How does a binder grip helices on which oily side chains lie among charged ones? It has to cover the former while giving the latter partners as good as the water they lose. That is the problem this site on the polyhydroxyalkanoic acid system protein of an unclassified Oleiphilus poses for a nanobody.

The target: MSAIRIERTHNRGLDAAKQEAESLAEDLTEKFGLKYGWQGETLAFKGSGAKGEIHCASDSIALTLELSFVLRPFKTRIEQEVHKYLDAFAAK

The starting nanobody: QVQLVESGGGLVQPGRSLRLSCAASGYTLEGKSVAWYRQAPGKQRELVASILRLNFTKYADSVKGRFTISRDNGKNTVYLQMNSLKPEDTAVYYCNVRKENYWGQGTQVTVSS

Folding the sequences together gives this model.
């Protein structure tokens, strides 16, 4: 299993963080065939090739993602795109 | 007043290339999931290619290796580069913003000798 962990601080508030987390999860789940759901301020997702969480707070957003062997080739690409996406969110 | 305007279609010979454009007004395409669909006469509309919020791409099997979807956020435009065109690619091509279900009016692509 390969692991990705990405955190960003922001000042956008919890609701904005949850909206952004759901948009990010929609992409990851659509690309990799996963499903997602909320448990409080944490969005959890999993499927046969990956599992992960996005924890949302009023001043932070944190993603953890564990990739199976099949999805390991996507690790760097996922890290790059998630960094860009969260940087854009935090800059707002 | 969201508008999606497709352009770049036309009549071309098999083996040639076309680049379709989908320009948006009243809506920002950056960070959005955008797709190209096509509909041939007498057939159902089918997904051709999509570009997701994280810029991952997906393609129908029939176009993999020949078509490339991309976006230019500075021009608020999504492209479909269509190489090695075949008669089977003849269709009206539509741009779609998936979450909001916005559609353009389409651009005709005809591949014929």
């Amino acid at each position: 299993m390969s692991a990705i962990r990405i955190e960003r601080t922001h000042n956008r508030g919890l609701d904005a963080a949850k909206q952004e987390a759901e948009s990010l999860a929609e992409d990851l789940t659509e690309k990799f065939g996963l499903k997602y759901g909320w448990q409080g301020e944490t969005l959890a997702f999993k499927g046969s090739g990956a599992k992960g969480e996005i924890h949302c707070a009023s001043d932070s957003i944190a993603l953890t993602l564990e990739l199976s062997f099949v999805l390991r080739p996507f690790k760097t690409r996922i890290e790059q795109e998630v960094h860009k996406y969260l940087d854009a969110f935090a800059a707002k | 007043q969201v508008q999606l305007v497709e352009s770049g279609g036309g009549l071309v010979q098999p083996g040639r290339s076309l680049r379709l454009s989908c320009a948006a007004s009243g809506y920002t395409l950056e960070g959005k999931s955008v797709a190209w669909y096509r509909q041939a006469p007498g057939k159902q509309r089918e997904l051709v290619a999509s570009i997701l919020r994280l810029n991952f791409t997906k393609y129908a099997d029939s176009v993999k290796g020949r078509f490339t979807i991309s976006r230019d956020n500075g021009k608020n435009t999504v492209y479909l580069q269509m190489n090695s065109l075949k008669p089977e690619d003849t269709a009206v091509y539509y741009c779609n913003v998936r979450k909001e279900n916005y559609w353009g009016q389409g651009t005709q692509v005809t591949v014929s000798s």

Numbering runs sequentially along each chain, without an antibody scheme. Each variant is compared with its parent, the best design so far. All structures and shifts in binding here come from computation, not experiment.

## Positions 52, 55 and 100

Binder Leu52 rests against target Glu30 and Lys31, Asn55 makes a backbone hydrogen bond to target Arg77, and binder Glu100 has no steady contact. With phenylalanine, glycine and aspartate in their respective places, is binding better, worse or equivalent?

Far worse, by prediction, with no reliable bound arrangement. The two interface substitutions are the likelier causes.

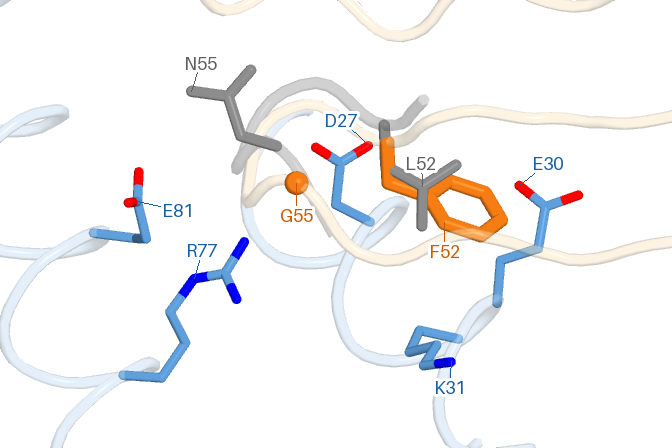
Phenylalanine 52 and glycine 55 near target Glu30, Lys31 and Arg77, with old side chains gray, new ones orange and target residues blue. Throughout, dashed lines are the polar contacts of just the one model drawn; the text follows the consensus of the predictions, so the two can differ.

## Positions 52, 53 and 99

Binder Arg53 touches target Ser23 and Asp27 and forms a salt bridge with Glu26, which binder Lys99 only grazes. Do histidines in place of both, plus aspartate in place of Leu52, make a stronger partner?

No, a much weaker one is predicted. Removing positive charge and adding negative charge probably suits this acidic patch poorly.

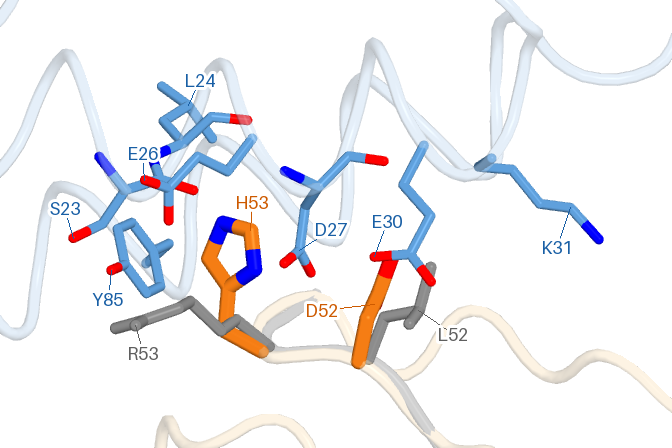
Aspartate 52 and histidine 53, overlaid on the parent's pose, near target Glu26, Asp27 and Glu30.

## Tyrosine at 55

How does tyrosine in place of Asn55, the partner of target Arg77, affect the favorability of binding?

Computed favorability drops steeply. A backbone bond could in principle survive the substitution, so the ring may simply be too bulky.

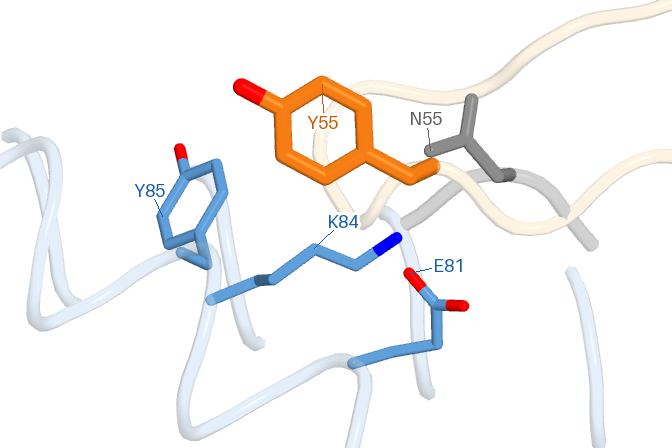
Tyrosine 55 beside target Glu81, Lys84 and Tyr85.

## Glutamate at 56

Binder Phe56 nestles among target Lys31, Phe32, Arg77 and Ile78. Is glutamate in its place better, worse or equivalent?

Predicted binding is far worse. Despite the two positive residues, this pocket seems to want a nonpolar occupant; lysine and arginine have long hydrocarbon stems.

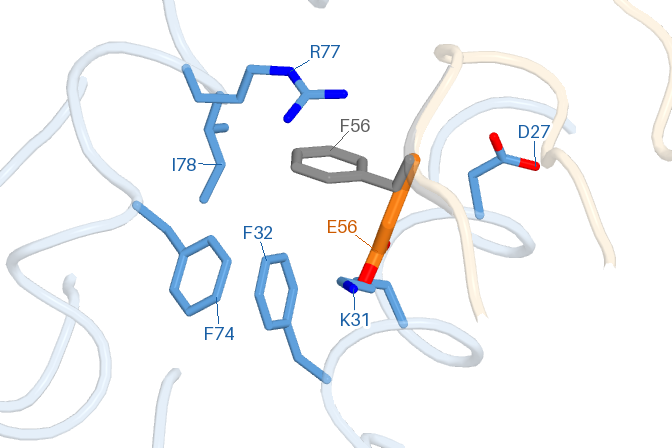
Glutamate 56, overlaid on the parent's pose, among target Lys31, Phe32, Arg77 and Ile78.

## Positions 52, 53 and 56

These binder positions all touch the target stretch from Ser23 to Phe32. Do histidines in place of Leu52 and Arg53, with glutamine in place of Phe56, give a stronger partner?

No, the modelled partner is much weaker. Nonpolar packing and a salt bridge are probably lost together.

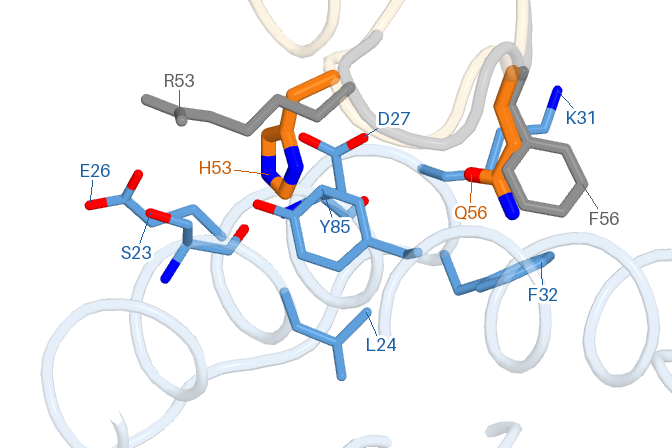
Histidine 53 and glutamine 56, overlaid on the parent's pose, near target Glu26, Asp27 and Phe32.

## Glycine at 55

What happens to favorability with only glycine in place of Asn55, beside target Arg77?

It falls sharply in the prediction. Crowding cannot explain this one. Since tyrosine also loses, asparagine may help shape this loop, CDR2, although its backbone contact does not establish that.

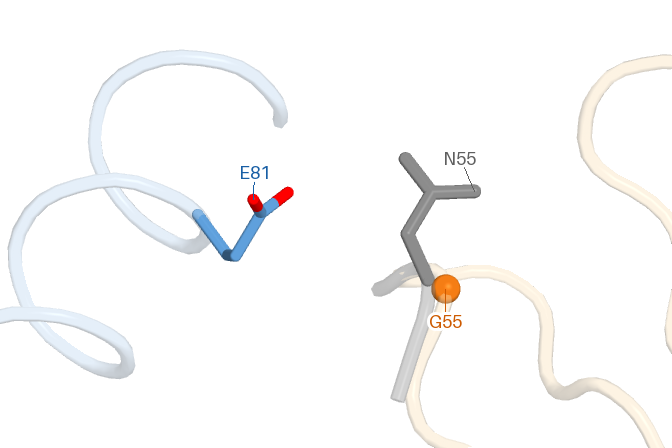
Glycine 55 near target Glu81.

## Positions 53 and 54

Binder Leu54 lies against target Leu24, Asp27, Leu28, Glu81, Val82 and Tyr85, while Arg53 pairs with target Glu26. Is lysine in place of Arg53, with isoleucine in place of Leu54, better, worse or equivalent?

Predicted binding is better, and this variant becomes the parent. Lys53 forms salt bridges with both target Glu26 and Asp27 and hydrogen bonds to the Ser23 backbone. Ile54 gives up target Glu81 and Val82 but keeps the rest, and binder Lys58 gains a salt bridge to target Glu30. Improved charge pairing is a plausible reason, though neither substitution is isolated here.

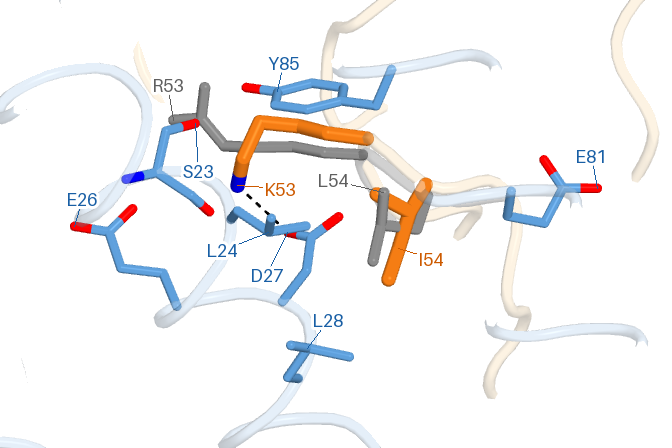
Lysine 53 and isoleucine 54 against target Ser23, Glu26, Asp27, Leu28 and Tyr85.

## Positions 54 and 56

Binder Ile54 covers target Leu24 and Leu28, and Phe56 now also reaches target Phe74. Does asparagine in place of Ile54, with glutamine in place of Phe56, make a stronger partner?

No, a far weaker one is expected. Amides likely pay too much to leave water for this oily surface.

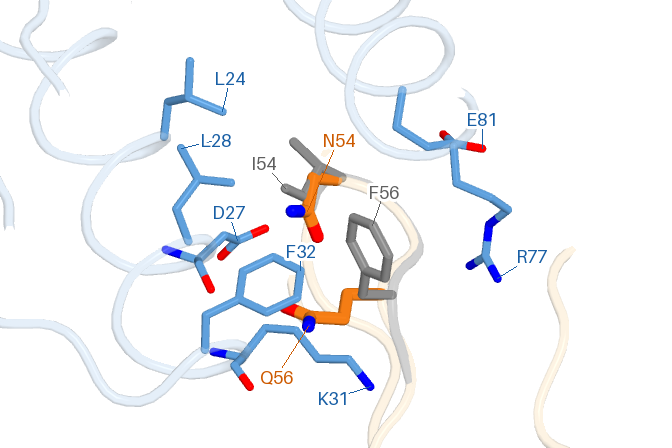
Asparagine 54 and glutamine 56, overlaid on the parent's pose, near target Leu24, Leu28 and Phe32.

## Positions 54, 56 and 98

Outside that oily patch, binder Arg98 pairs with target Glu30. How does favorability respond to asparagine in place of Ile54, valine in place of Phe56 and tyrosine in place of Arg98?

It is predicted to plunge. Added polarity, an underfilled pocket and a missing salt bridge could each contribute.

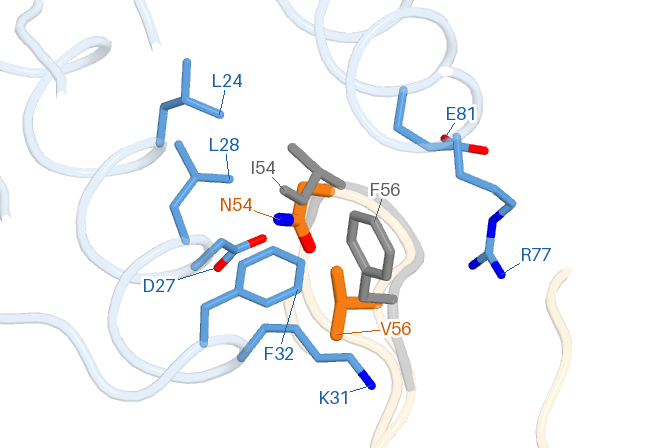
Asparagine 54 and valine 56, overlaid on the parent's pose, near target Leu24, Leu28 and Phe32.

## Positions 52 and 55

In this parent, Leu52 touches target Asp27 and Lys31, and Asn55 hydrogen bonds to target Glu81. Is arginine in place of Leu52, with serine in place of Asn55, better, worse or equivalent?

Modelled binding is far worse. Serine may fall short of target Glu81, and arginine may be repelled by target Lys31.

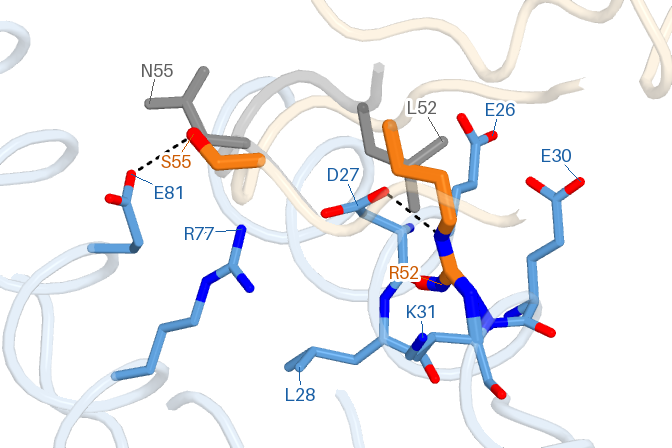
Arginine 52 and serine 55 near target Asp27, Lys31 and Glu81.

## Positions 56, 57 and 58

Next to pocket-filling Phe56, binder Thr57 makes a backbone hydrogen bond to target Lys31, and Lys58 pairs with target Glu30. Do tyrosine, lysine and arginine, respectively, in place of these three give a stronger partner?

No, the prediction is much weaker. A buried hydroxyl, or extra positive charge near target Lys31, might be responsible.

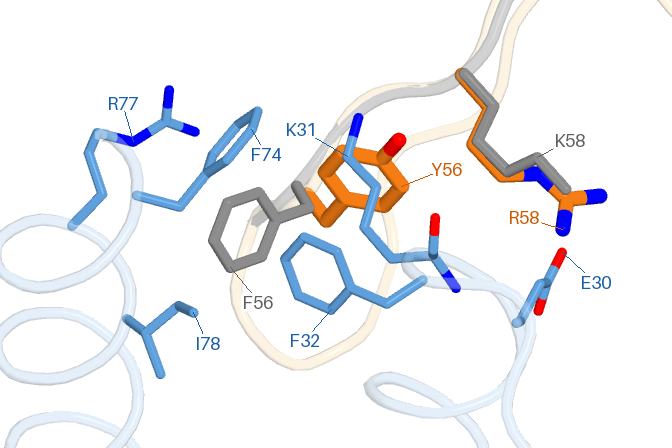
Tyrosine 56 and arginine 58, overlaid on the parent's pose, near target Glu30, Phe32 and Phe74.

## Positions 31, 53 and 58

Binder Gly31, in CDR1, just brushes target Tyr85, while the binder's Lys53 and Lys58 hold salt bridges. How is favorability affected by phenylalanine in place of Gly31, arginine in place of Lys53 and leucine in place of Lys58?

Computed favorability rises greatly, and all three substitutions carry forward. Phe31 lies against target Lys84, Tyr85 and Ala88. Leu58 trades a salt bridge for packing against target Glu30 and Lys31. Arg53 keeps both acidic partners, loses the bond to target Ser23 and touches Tyr85, while binder Ile54 reaches target Glu81. The added nonpolar contact probably drives the gain.

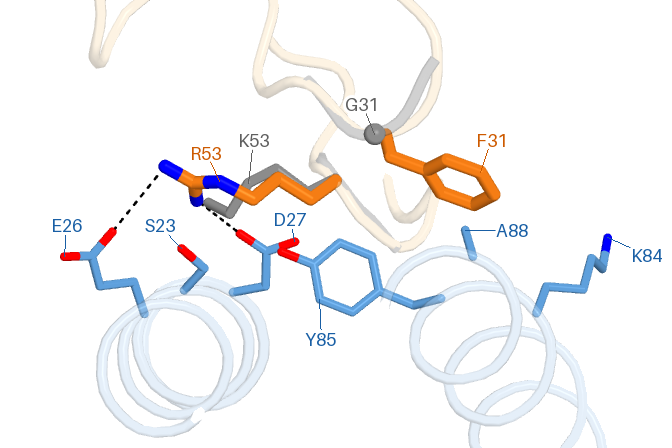
Phenylalanine 31 and arginine 53 with target Glu26, Asp27, Lys84, Tyr85 and Ala88.

## Another set at 52, 53 and 56

Binder Leu52 and Arg53 both touch target Asp27, and Phe56 still fills its pocket. Is the binder better, worse or equivalent with tyrosine in place of Leu52, lysine in place of Arg53 and tryptophan in place of Phe56?

Far worse, by prediction, and no dependable complex emerges. The larger rings may not fit.

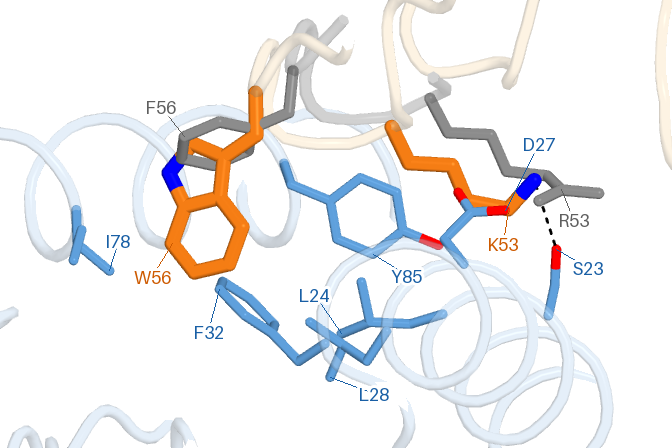
Lysine 53 and tryptophan 56 near target Asp27, Phe32 and Ile78.

## Lysine at 53

Binder Arg53 pairs with target Glu26 and Asp27 and leans on Tyr85. Does lysine in its place, alone, make a stronger partner?

Yes, a stronger one is predicted, and it becomes the parent. Lys53 keeps both salt bridges and regains the hydrogen bond to the target's Ser23 backbone. Its compact charged tip apparently fits well enough to outweigh losing its contact with target Tyr85, and that of Ile54 with target Glu81. This suggests the earlier large gain comes from Phe31, Leu58 or both.

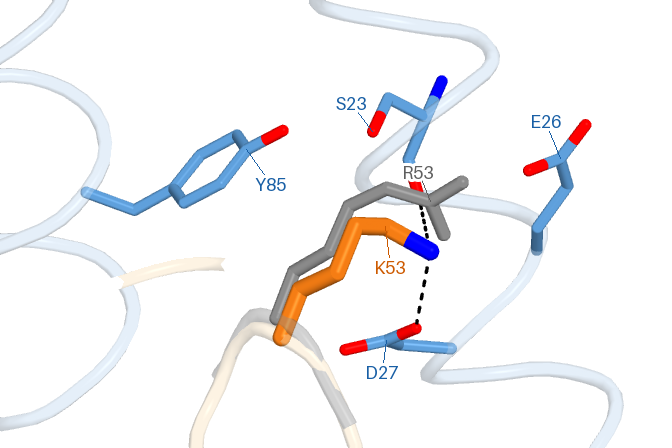
Lysine 53 among target Ser23, Glu26, Asp27 and Tyr85.

## Positions 55 and 56

Binder Asn55 now bonds to both target Arg77 and Glu81, beside the pocket holding Phe56. What do tyrosines in place of Asn55 and Phe56 do to favorability?

It drops a long way in the model. Tyrosine at 55 is costly alone in the starting design, so the effect at 56 remains uncertain.

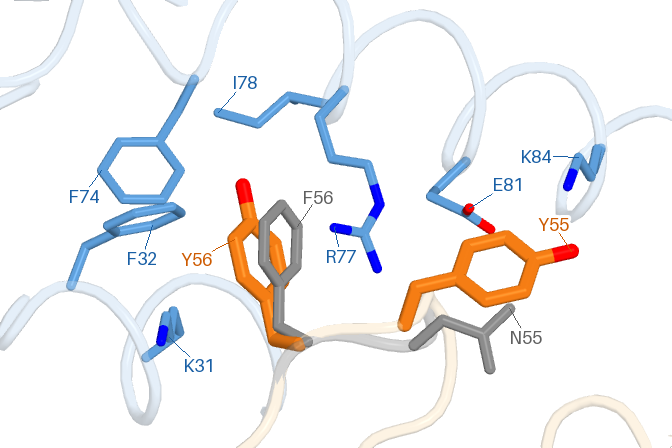
Tyrosines 55 and 56, overlaid on the parent's pose, near target Phe32, Arg77 and Glu81.

## Asparagine at 52

Binder Leu52 now touches only target Asp27. Is asparagine in its place better, worse or equivalent?

Predicted binding is far worse, which so modest a contact does not explain. Leucine may support the loop or shield neighboring polar bonds.

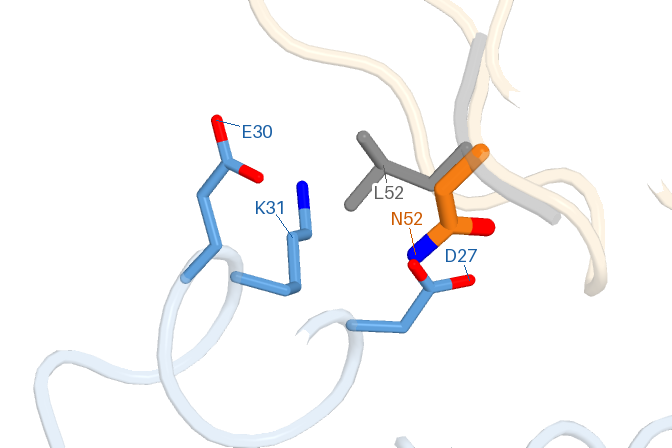
Asparagine 52, overlaid on the parent's pose, near target Asp27, Glu30 and Lys31.

## Glutamine at 56

Binder Phe56 contacts target Lys31, Phe32, Phe74, Arg77 and Ile78. Does glutamine in its place give a stronger partner?

No, a much weaker one is computed. Neutral glutamine loses as glutamate does, pointing to the missing nonpolar ring more than to charge.

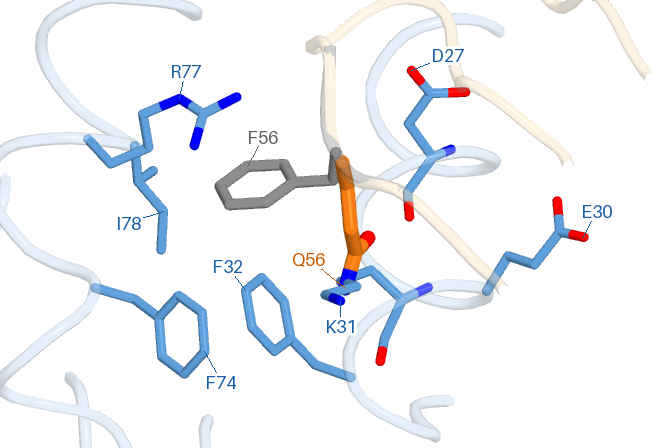
Glutamine 56, overlaid on the parent's pose, among target Phe32, Phe74 and Ile78.

## What this target wants

The best design has phenylalanine in place of Gly31, lysine in place of Arg53, isoleucine in place of Leu54 and leucine in place of Lys58. It is predicted to bind far better than the start.

Its sequence: QVQLVESGGGLVQPGRSLRLSCAASGYTLEFKSVAWYRQAPGKQRELVASILKINFTLYADSVKGRFTISRDNGKNTVYLQMNSLKPEDTAVYYCNVRKENYWGQGTQVTVSS

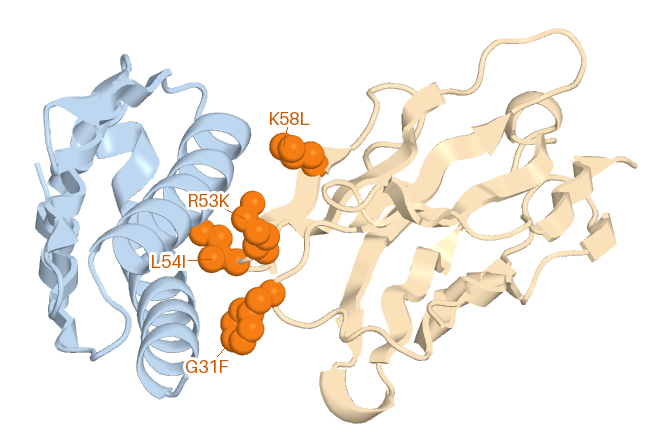
The whole final complex, target pale blue and binder pale orange, with side chains that differ from the start as orange spheres.

The predictions favor an interface carried by CDR2, with a nonpolar center: an aliphatic residue at 54 against target Leu24 and Leu28, and phenylalanine at 56 against target Phe32, Phe74 and Ile78. They also favor extending the packing with binder Phe31 and Leu58, tested only together.

Around that center, they favor lysine over arginine at 53 for target Glu26 and Asp27, asparagine at 55 for target Arg77 and Glu81, and leucine at 52. Binder Thr57 and Arg98 retain bonds to target Lys31 and Glu30, respectively, though neither is tested alone.

The clearest things to avoid are polar replacements for Phe56, glycine or tyrosine at 55, and asparagine at 52. Other rings at 56 and a polar residue at 54 lose only alongside other substitutions, so the predicted case against them is less certain.